# Fitting a minibinder to a mixed surface on CzrR

A protein surface that mixes oily and charged groups poses a chemical problem: covering the oily ones is favorable, but stripping water from a charge is costly unless a partner replaces it. The site on CzrR, a DNA-binding response regulator from Pseudomonas, is such a surface, with leucines, phenylalanines and a methionine close to acidic and basic side chains. All structures and binding outcomes here are computed predictions, with no affinity measurements behind them.

Target sequence: MKDSTSLLIFLRVELTTKEFALLRLLMSHPGEALTRSQIISLVWDMNFDCDTNVIDVAIRRLRAKIDDPFENKLIHTLRGVGYVIEERS

Starting binder: SEELEEARRFAAMTPEERLADFAESLRMIFGPEVFASGLRVEPTPDGEPVARPRKGAPRTPELERYLAQARIARKLRRRRLALAEAIVRAAQ

Here is the predicted structure of the unmutated complex.
Amino acid sequence: MKDSTSLLIFLRVELTTKEFALLRLLMSHPGEALTRSQIISLVWDMNFDCDTNVIDVAIRRLRAKIDDPFENKLIHTLRGVGYVIEERS
Amino acid sequence: SEELEEARRFAAMTPEERLADFAESLRMIFGPEVFASGLRVEPTPDGEPVARPRKGAPRTPELERYLAQARIARKLRRRRLALAEAIVRAAQ
Repeated sequence: MKDSTSLLIFLRVELTTKEFALLRLLMSHPGEALTRSQIISLVWDMNFDCDTNVIDVAIRRLRAKIDDPFENKLIHTLRGVGYVIEERS
Repeated sequence: SEELEEARRFAAMTPEERLADFAESLRMIFGPEVFASGLRVEPTPDGEPVARPRKGAPRTPELERYLAQARIARKLRRRRLALAEAIVRAAQ
């Protein structure tokens, strides 16, 4: 039986289910900007007009956990487009 | 606290435990196909594992994508380790 802390997943102990799904989606497309429409469709499994504020909240919470303490950011906002994960510098 | 206990556990992993944990993280994030592509995880002298192509694996676009994804995952693991060490140090 695996160590439950490590096997509760790479980041899942520190992330909610939606935060983990969002991170997984971004990591599956390194360097590719994903629109809010794409993110809501793929993470929240919705194709209708819902409040995309949940995405911005989830991104903020994710950044607090993996990005805010560090100078070089991994998660980037592209105004008018969406979000991307990529290593810069 | 739960945060401190988790930080201590993560910071205390041995290199062997880190290797196994990295492999499991990649499987959980990207599915088992990540390893079928020809990617493998390898130990490093400093104890933080790295993803590399298996010897002889064809360099397909799929493999290159998984390698790029694994590089970001490795960066996140190094960041998590740094945060865990800071949390542990602050509690002393």

The 92-residue binder meets the site mainly through helix 4, with further contacts from helices 1 and 2. Mutations always refer to the binder. Each design is made from, and compared with, the current lead, which at first is the starting binder.

## Helix 4 across the site

Arg79→Ala scores far below the current lead. The binder's arginine forms a salt bridge with target Asp67, hydrogen-bonds to the backbone of Ile66 and Asn72, and rests against Phe70 and Leu74. Alanine can supply neither the charge nor the reach, which probably explains why no reliable bound arrangement emerges.

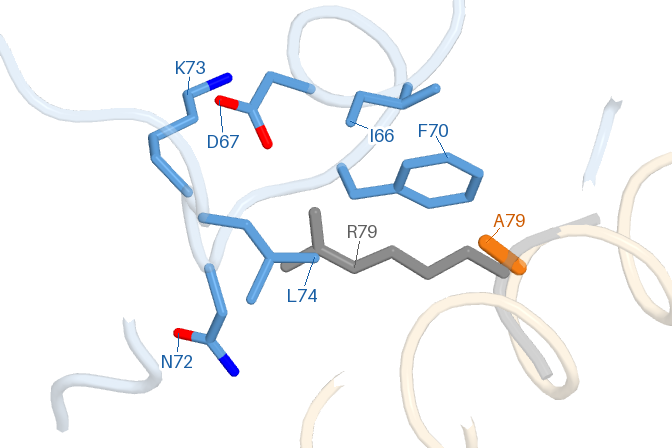
Arg79→Ala near target Ile66, Asp67, Phe70 and Asn72, with the old side chain gray, the new one orange and target residues blue. Only one of the repeated predictions is pictured each time, with dashes for its possible hydrogen bonds; the text counts only contacts that most of the models share.

With Ala73→Arg, predicted affinity is much lower. The small helix 4 alanine only grazes target Phe10 and Met27, and the variant has no trustworthy pose. A likely reason is that arginine brings an unpaired charge into nonpolar surroundings.

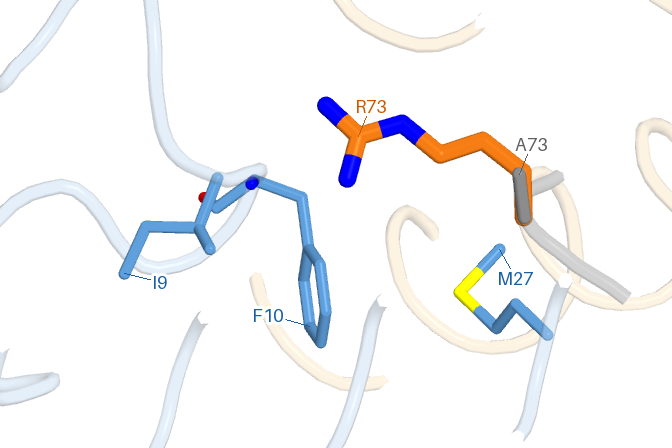
Ala73→Arg beside target Ile9, Phe10 and Met27.

Gln69→Glu + Leu76→Phe is predicted to diminish binding sharply, leaving the complex uncertain. In the current lead, binder Gln69 hydrogen-bonds to the backbone of target Ser28, while binder Leu76 nestles among target Phe10, Leu23, Met27, Ile66 and Leu74. Glutamate lacks glutamine's hydrogen-bond donor, and a rigid ring may not fit the leucine's pocket. Either could be responsible.

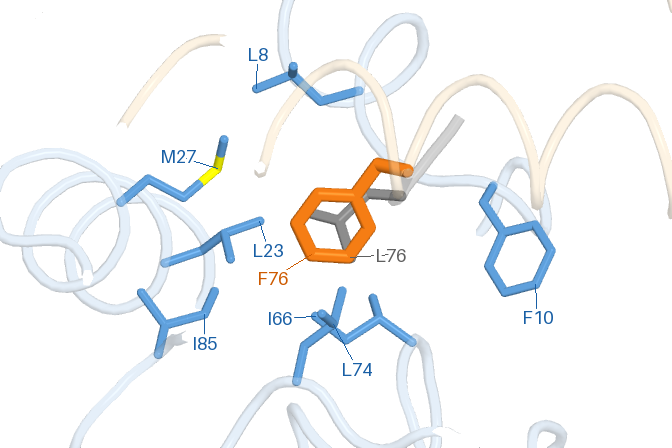
Leu76→Phe among target Phe10, Leu23, Met27, Ile66 and Leu74.

Ala68→Met + Arg79→Ala also falls far below the current lead, with no dependable placement. Binder Ala68, on helix 4, merely brushes target Pro30. Since removing Arg79 is enough by itself to cause such a drop, we learn only that the methionine does not rescue it.

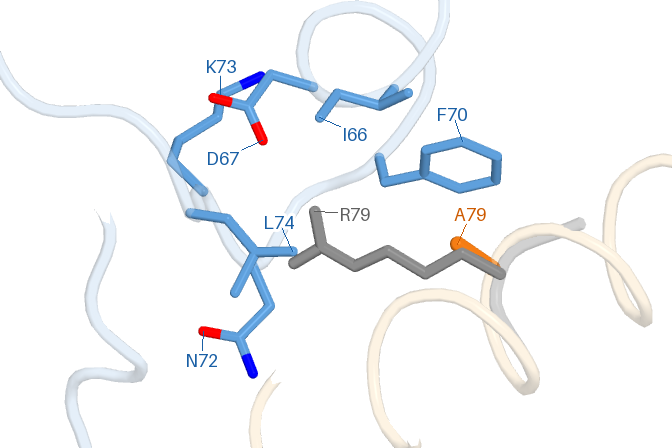
Arg79→Ala beside target Ile66, Asp67, Phe70, Asn72 and Leu74.

Under Ala68→Gly + Leu76→Arg, the modelled interface deteriorates severely, and no convincing pose remains. Arginine would put a charge in the hydrophobic pocket around target Leu23, Met27 and Ile66, while glycine tends to weaken helices. The buried charge is the more plausible culprit, but the two are not tested separately.

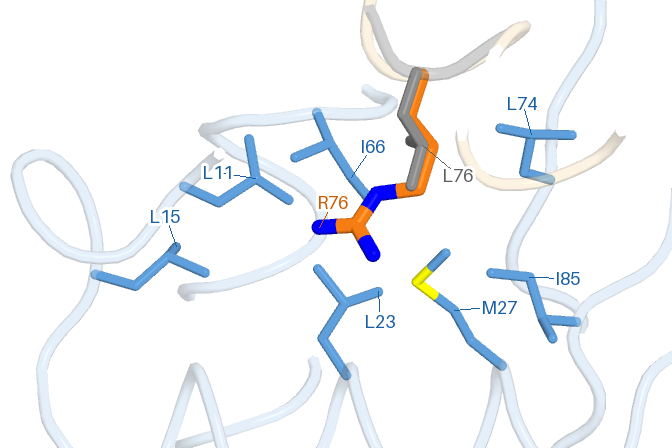
Leu76→Arg, laid onto the earlier design's pose, among target Leu23, Met27, Ile66 and Leu74.

## Around the target's Leu7 and Leu8

Ala73→Leu + Ile87→Lys scores above the current lead and takes its place. Binder Leu73 packs against target Leu7, whereas position 87, farther along helix 4, has no lasting contact before or after. Added nonpolar packing is the likelier explanation, though the lysine may contribute. Set beside the arginine result, this suggests that position 73 has room for a larger side chain if it is hydrophobic.

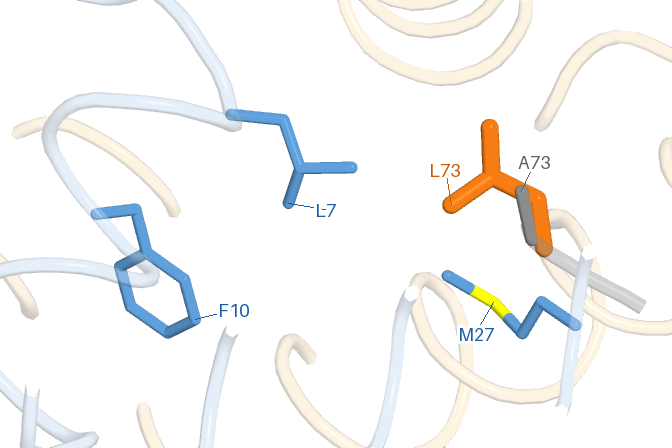
Ala73→Leu with target Leu7, Phe10 and Met27.

For Arg9→Ile + Met28→Trp, predicted affinity drops steeply. On binder helix 1, Arg9 by now has no persistent contact, and isoleucine only skims target Ile9. On helix 2, tryptophan keeps the methionine's contact with target Leu8 and adds Phe20. These contacts do not explain the loss; the bulky ring may fit poorly, or isoleucine may disturb the binder itself.

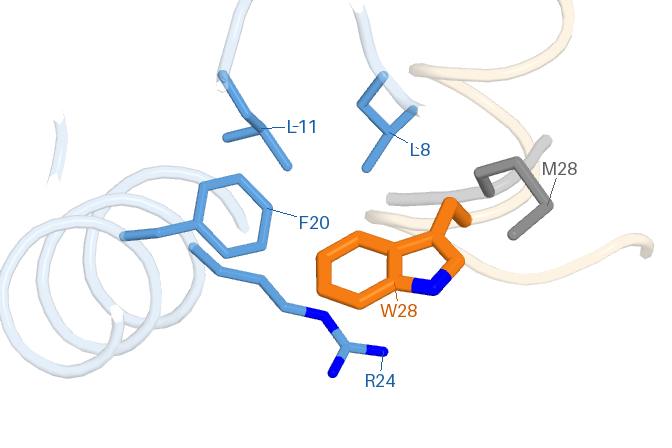
Met28→Trp near target Leu8, Leu11, Phe20 and Arg24.

Lys75→Arg + Arg77→Phe is predicted to boost binding, and both helix 4 mutations are carried forward. Arg75 keeps the lysine's packing on target Leu74 and Glu87 and forms a salt bridge with that glutamate. Phe77 lies on target Leu7 as the arginine did, but offers it an uncharged ring. Binder Met28 also gains target Asp3 and Ser4. Both substitutions make chemical sense, and the credit cannot be divided.

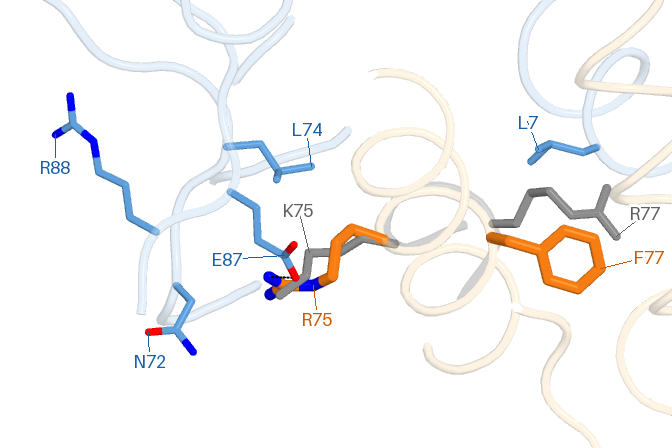
Lys75→Arg + Arg77→Phe with target Leu7, Leu74 and Glu87.

## Near the target's Phe70, Met27 and Phe10

Leu83→Phe scores about level with the current lead and is not kept. The helix 4 leucine touches target Phe70; the ring additionally reaches Phe10 and Pro69, and binder Gln69 gains a hydrogen bond to the backbone of target Met27. More contacts need not mean higher predicted affinity.

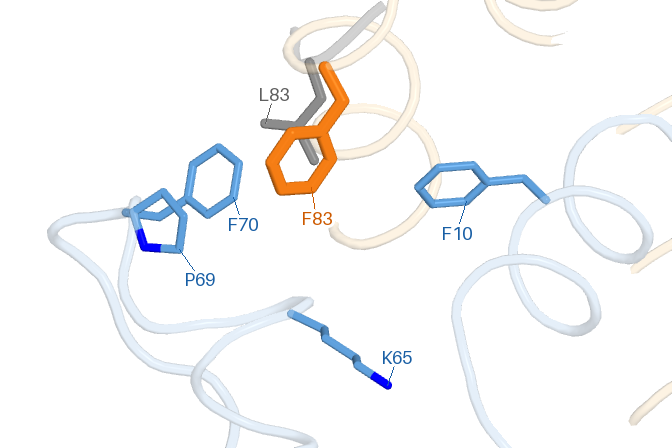
Leu83→Phe beside target Phe10, Pro69 and Phe70.

Phe30→Gln makes the modelled interface deteriorate markedly. The helix 2 phenylalanine packs on target Met27, whereas glutamine finds no stable partner. The polar amide probably leaves this methionine less well covered, and losing the ring may also loosen the binder's own core.

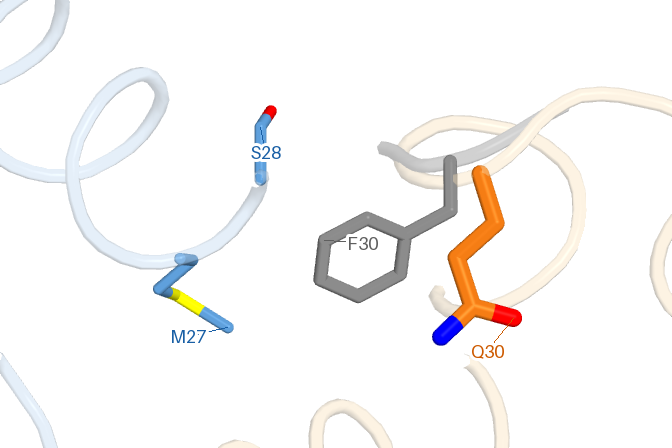
Phe30→Gln next to target Met27 and Ser28.

With Arg80→Met, the modelled interface improves, and this design becomes the current lead. The helix 4 arginine lies against target Leu7 and Phe10; methionine keeps both and adds Leu11 and Glu14. Nearby, binder Leu76 trades target Leu74 for Leu11, while binder Phe10 and Ala82 pick up target Phe10 and Phe70, respectively. This single mutation suggests that a flexible, uncharged chain suits the oily face of the target's first helix better than a charged one.

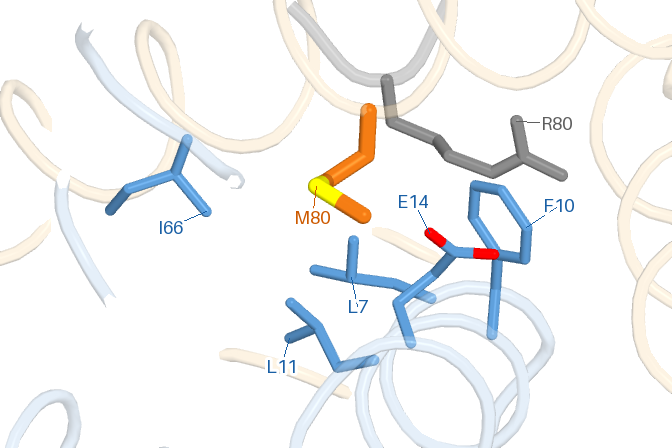
Arg80→Met among target Leu7, Phe10, Leu11 and Glu14.

## Beside the target's Val13 and Glu14

Glu6→Leu leaves predicted affinity essentially unchanged, so the current lead stands. Both side chains reach from binder helix 1 to target Ile9 and Val13, and contacts elsewhere are gained and lost. Perhaps this spot is exposed enough for glutamate to pack with its carbon stem while keeping its charge in water.

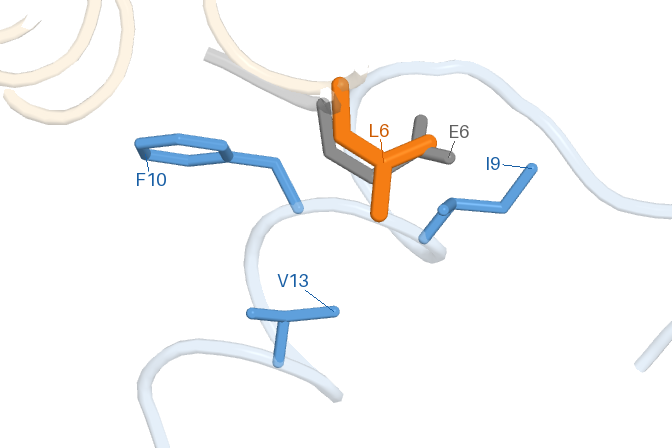
Glu6→Leu beside target Ile9, Phe10 and Val13.

Lys87→Arg makes no appreciable difference to predicted binding and is set aside. Although it had no steady partner when introduced, binder Lys87 now forms a salt bridge with target Glu14 and leans on target Phe10. Arginine keeps the bridge but loses that packing, so either positive residue appears to serve.

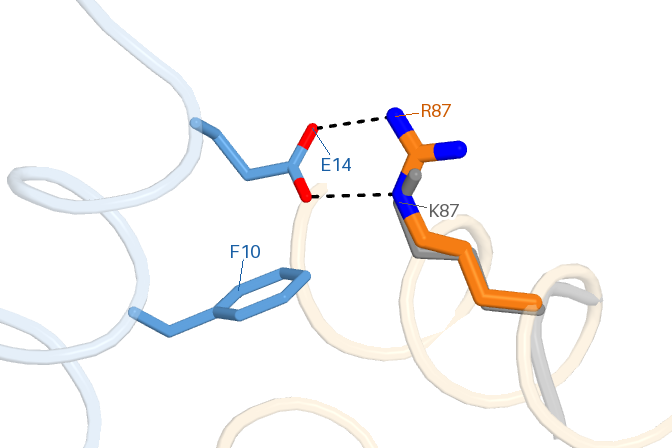
Lys87→Arg with target Phe10 and Glu14.

## The flanks of the target's first two helices

Ile29→Met scores much the same as the current lead, which is retained. The helix 2 isoleucine packs on target Leu8 and Met27, and its backbone hydrogen-bonds to target Arg24. Methionine keeps Leu8 and packs on Arg24, without the hydrogen bond or the Met27 contact. Gains elsewhere, including a salt bridge from binder Arg71 to target Glu87, may offset the losses.

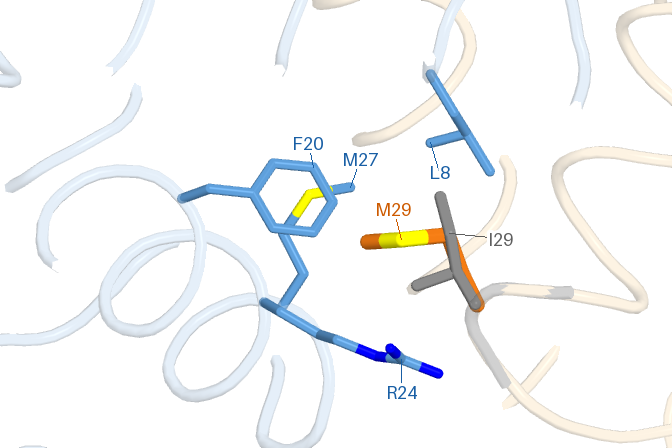
Ile29→Met near target Leu8, Arg24 and Met27.

Arg9→Thr + Ala84→Trp is predicted to diminish binding. Binder position 9 has no regular target contact with either residue. On helix 4, tryptophan extends the alanine's contact with target Phe10 to Ile9, while binder helix 1 loses contacts with target Leu7, Phe10 and Val13. The ring may crowd that helix, although threonine, a poorer helix former than arginine, could also unsettle it.

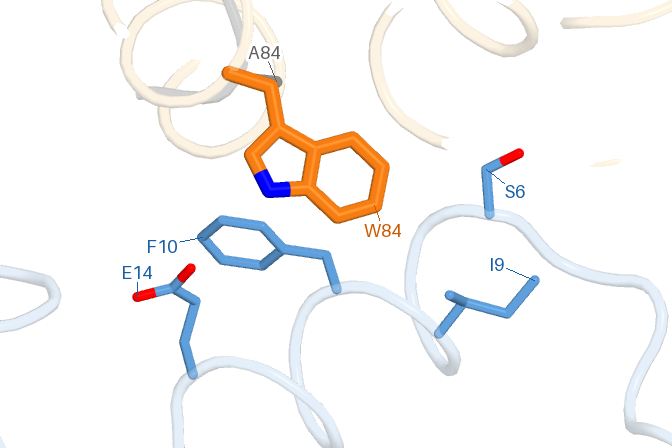
Ala84→Trp beside target Ser6, Ile9, Phe10 and Glu14.

After Glu3→Asp + Gln69→Met, predicted affinity holds roughly steady, and neither mutation is kept. The shorter acid on binder helix 1 loses target Val13 yet stays near the like charge of Glu14. Binder Met69 packs on target Ser28 and Pro30 without the glutamine's hydrogen bond. That bond thus seems dispensable, at least in this pairing.

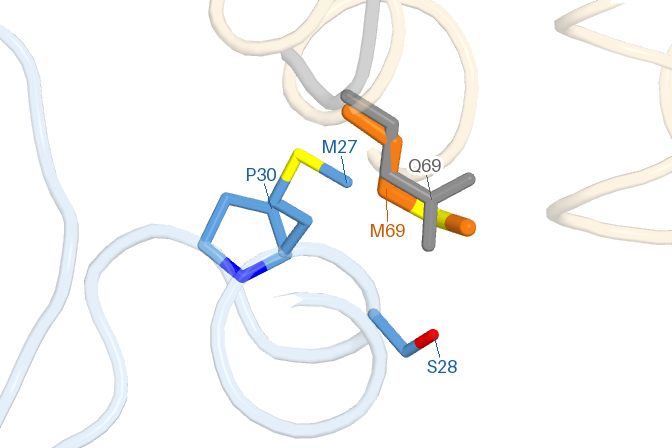
Gln69→Met with target Met27, Ser28 and Pro30.

Ile72→Phe + Ala84→Phe scores far below the current lead. On helix 4, Ile72 touches target Met27, Ile85, Glu86 and Glu87; phenylalanine keeps only Ile85 and adds Leu74. Binder Phe84 reaches just target Phe10, as alanine did, while binder Ala7 loses that residue and Ile29 loses target Met27. Poor fit at either position could be responsible, with Met27 left less well covered.

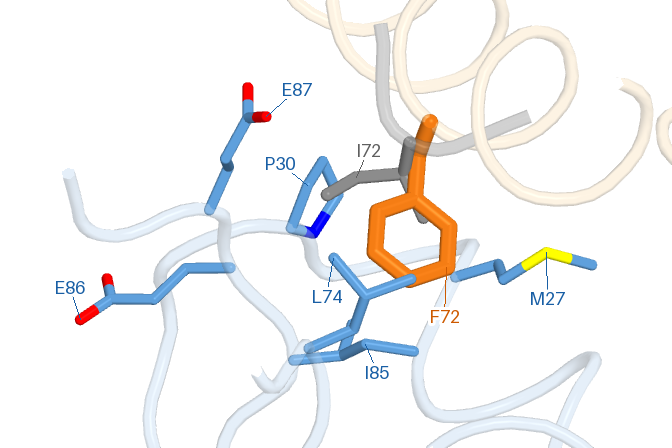
Ile72→Phe among target Met27, Leu74, Ile85, Glu86 and Glu87.

## The whole interface

The best design carries Ala73→Leu + Lys75→Arg + Arg77→Phe + Arg80→Met + Ile87→Lys, all on helix 4. It scores far above the starting binder, and its interface is predicted with confidence.

Final binder: SEELEEARRFAAMTPEERLADFAESLRMIFGPEVFASGLRVEPTPDGEPVARPRKGAPRTPELERYLAQARILRRLFRRMLALAEAKVRAAQ

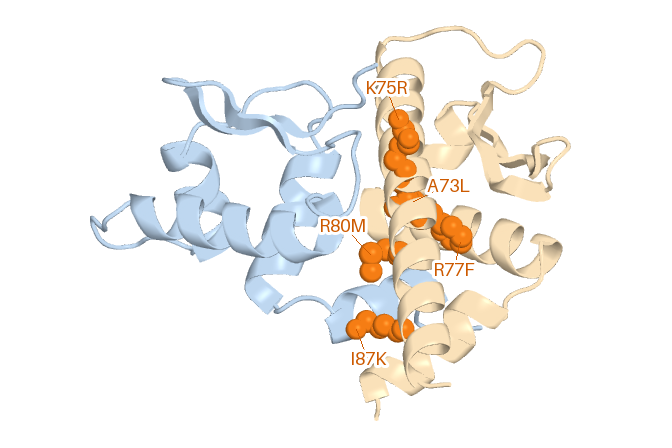
The final complex, with the target pale blue, the binder pale orange and side chains that differ from the start as orange spheres.

The predictions favor a hydrophobic middle with charges placed where they have partners. Binder Leu73, Phe77 and Met80 cover target Leu7, with Met80 extending to Phe10 and Leu11; of these, only methionine's benefit is shown in isolation. Binder Leu76 fills the pocket formed by target Leu11, Leu23, Met27 and Ile66, while binder Phe30 and Ile72 help cover Met27.

Among polar contacts, the strongest case is for keeping binder Arg79 against target Asp67 and the neighboring backbone. Binder Arg75 pairs with target Glu87, and lysine or arginine at binder position 87 pairs with target Glu14, though neither bridge's contribution is isolated. Binder positions 6, 29 and 83 accept the nonpolar alternatives tried, without predicted gain.

The predictions argue against arginine at binder position 73, glutamine at 30 and alanine at 79. More tentatively, because the evidence comes from paired mutations, they disfavor arginine at 76 and large aromatic rings at 28, 72, 76 and 84. What they reward is nonpolar side chains sized to the available space, bordered by positive residues that reach the target's acids.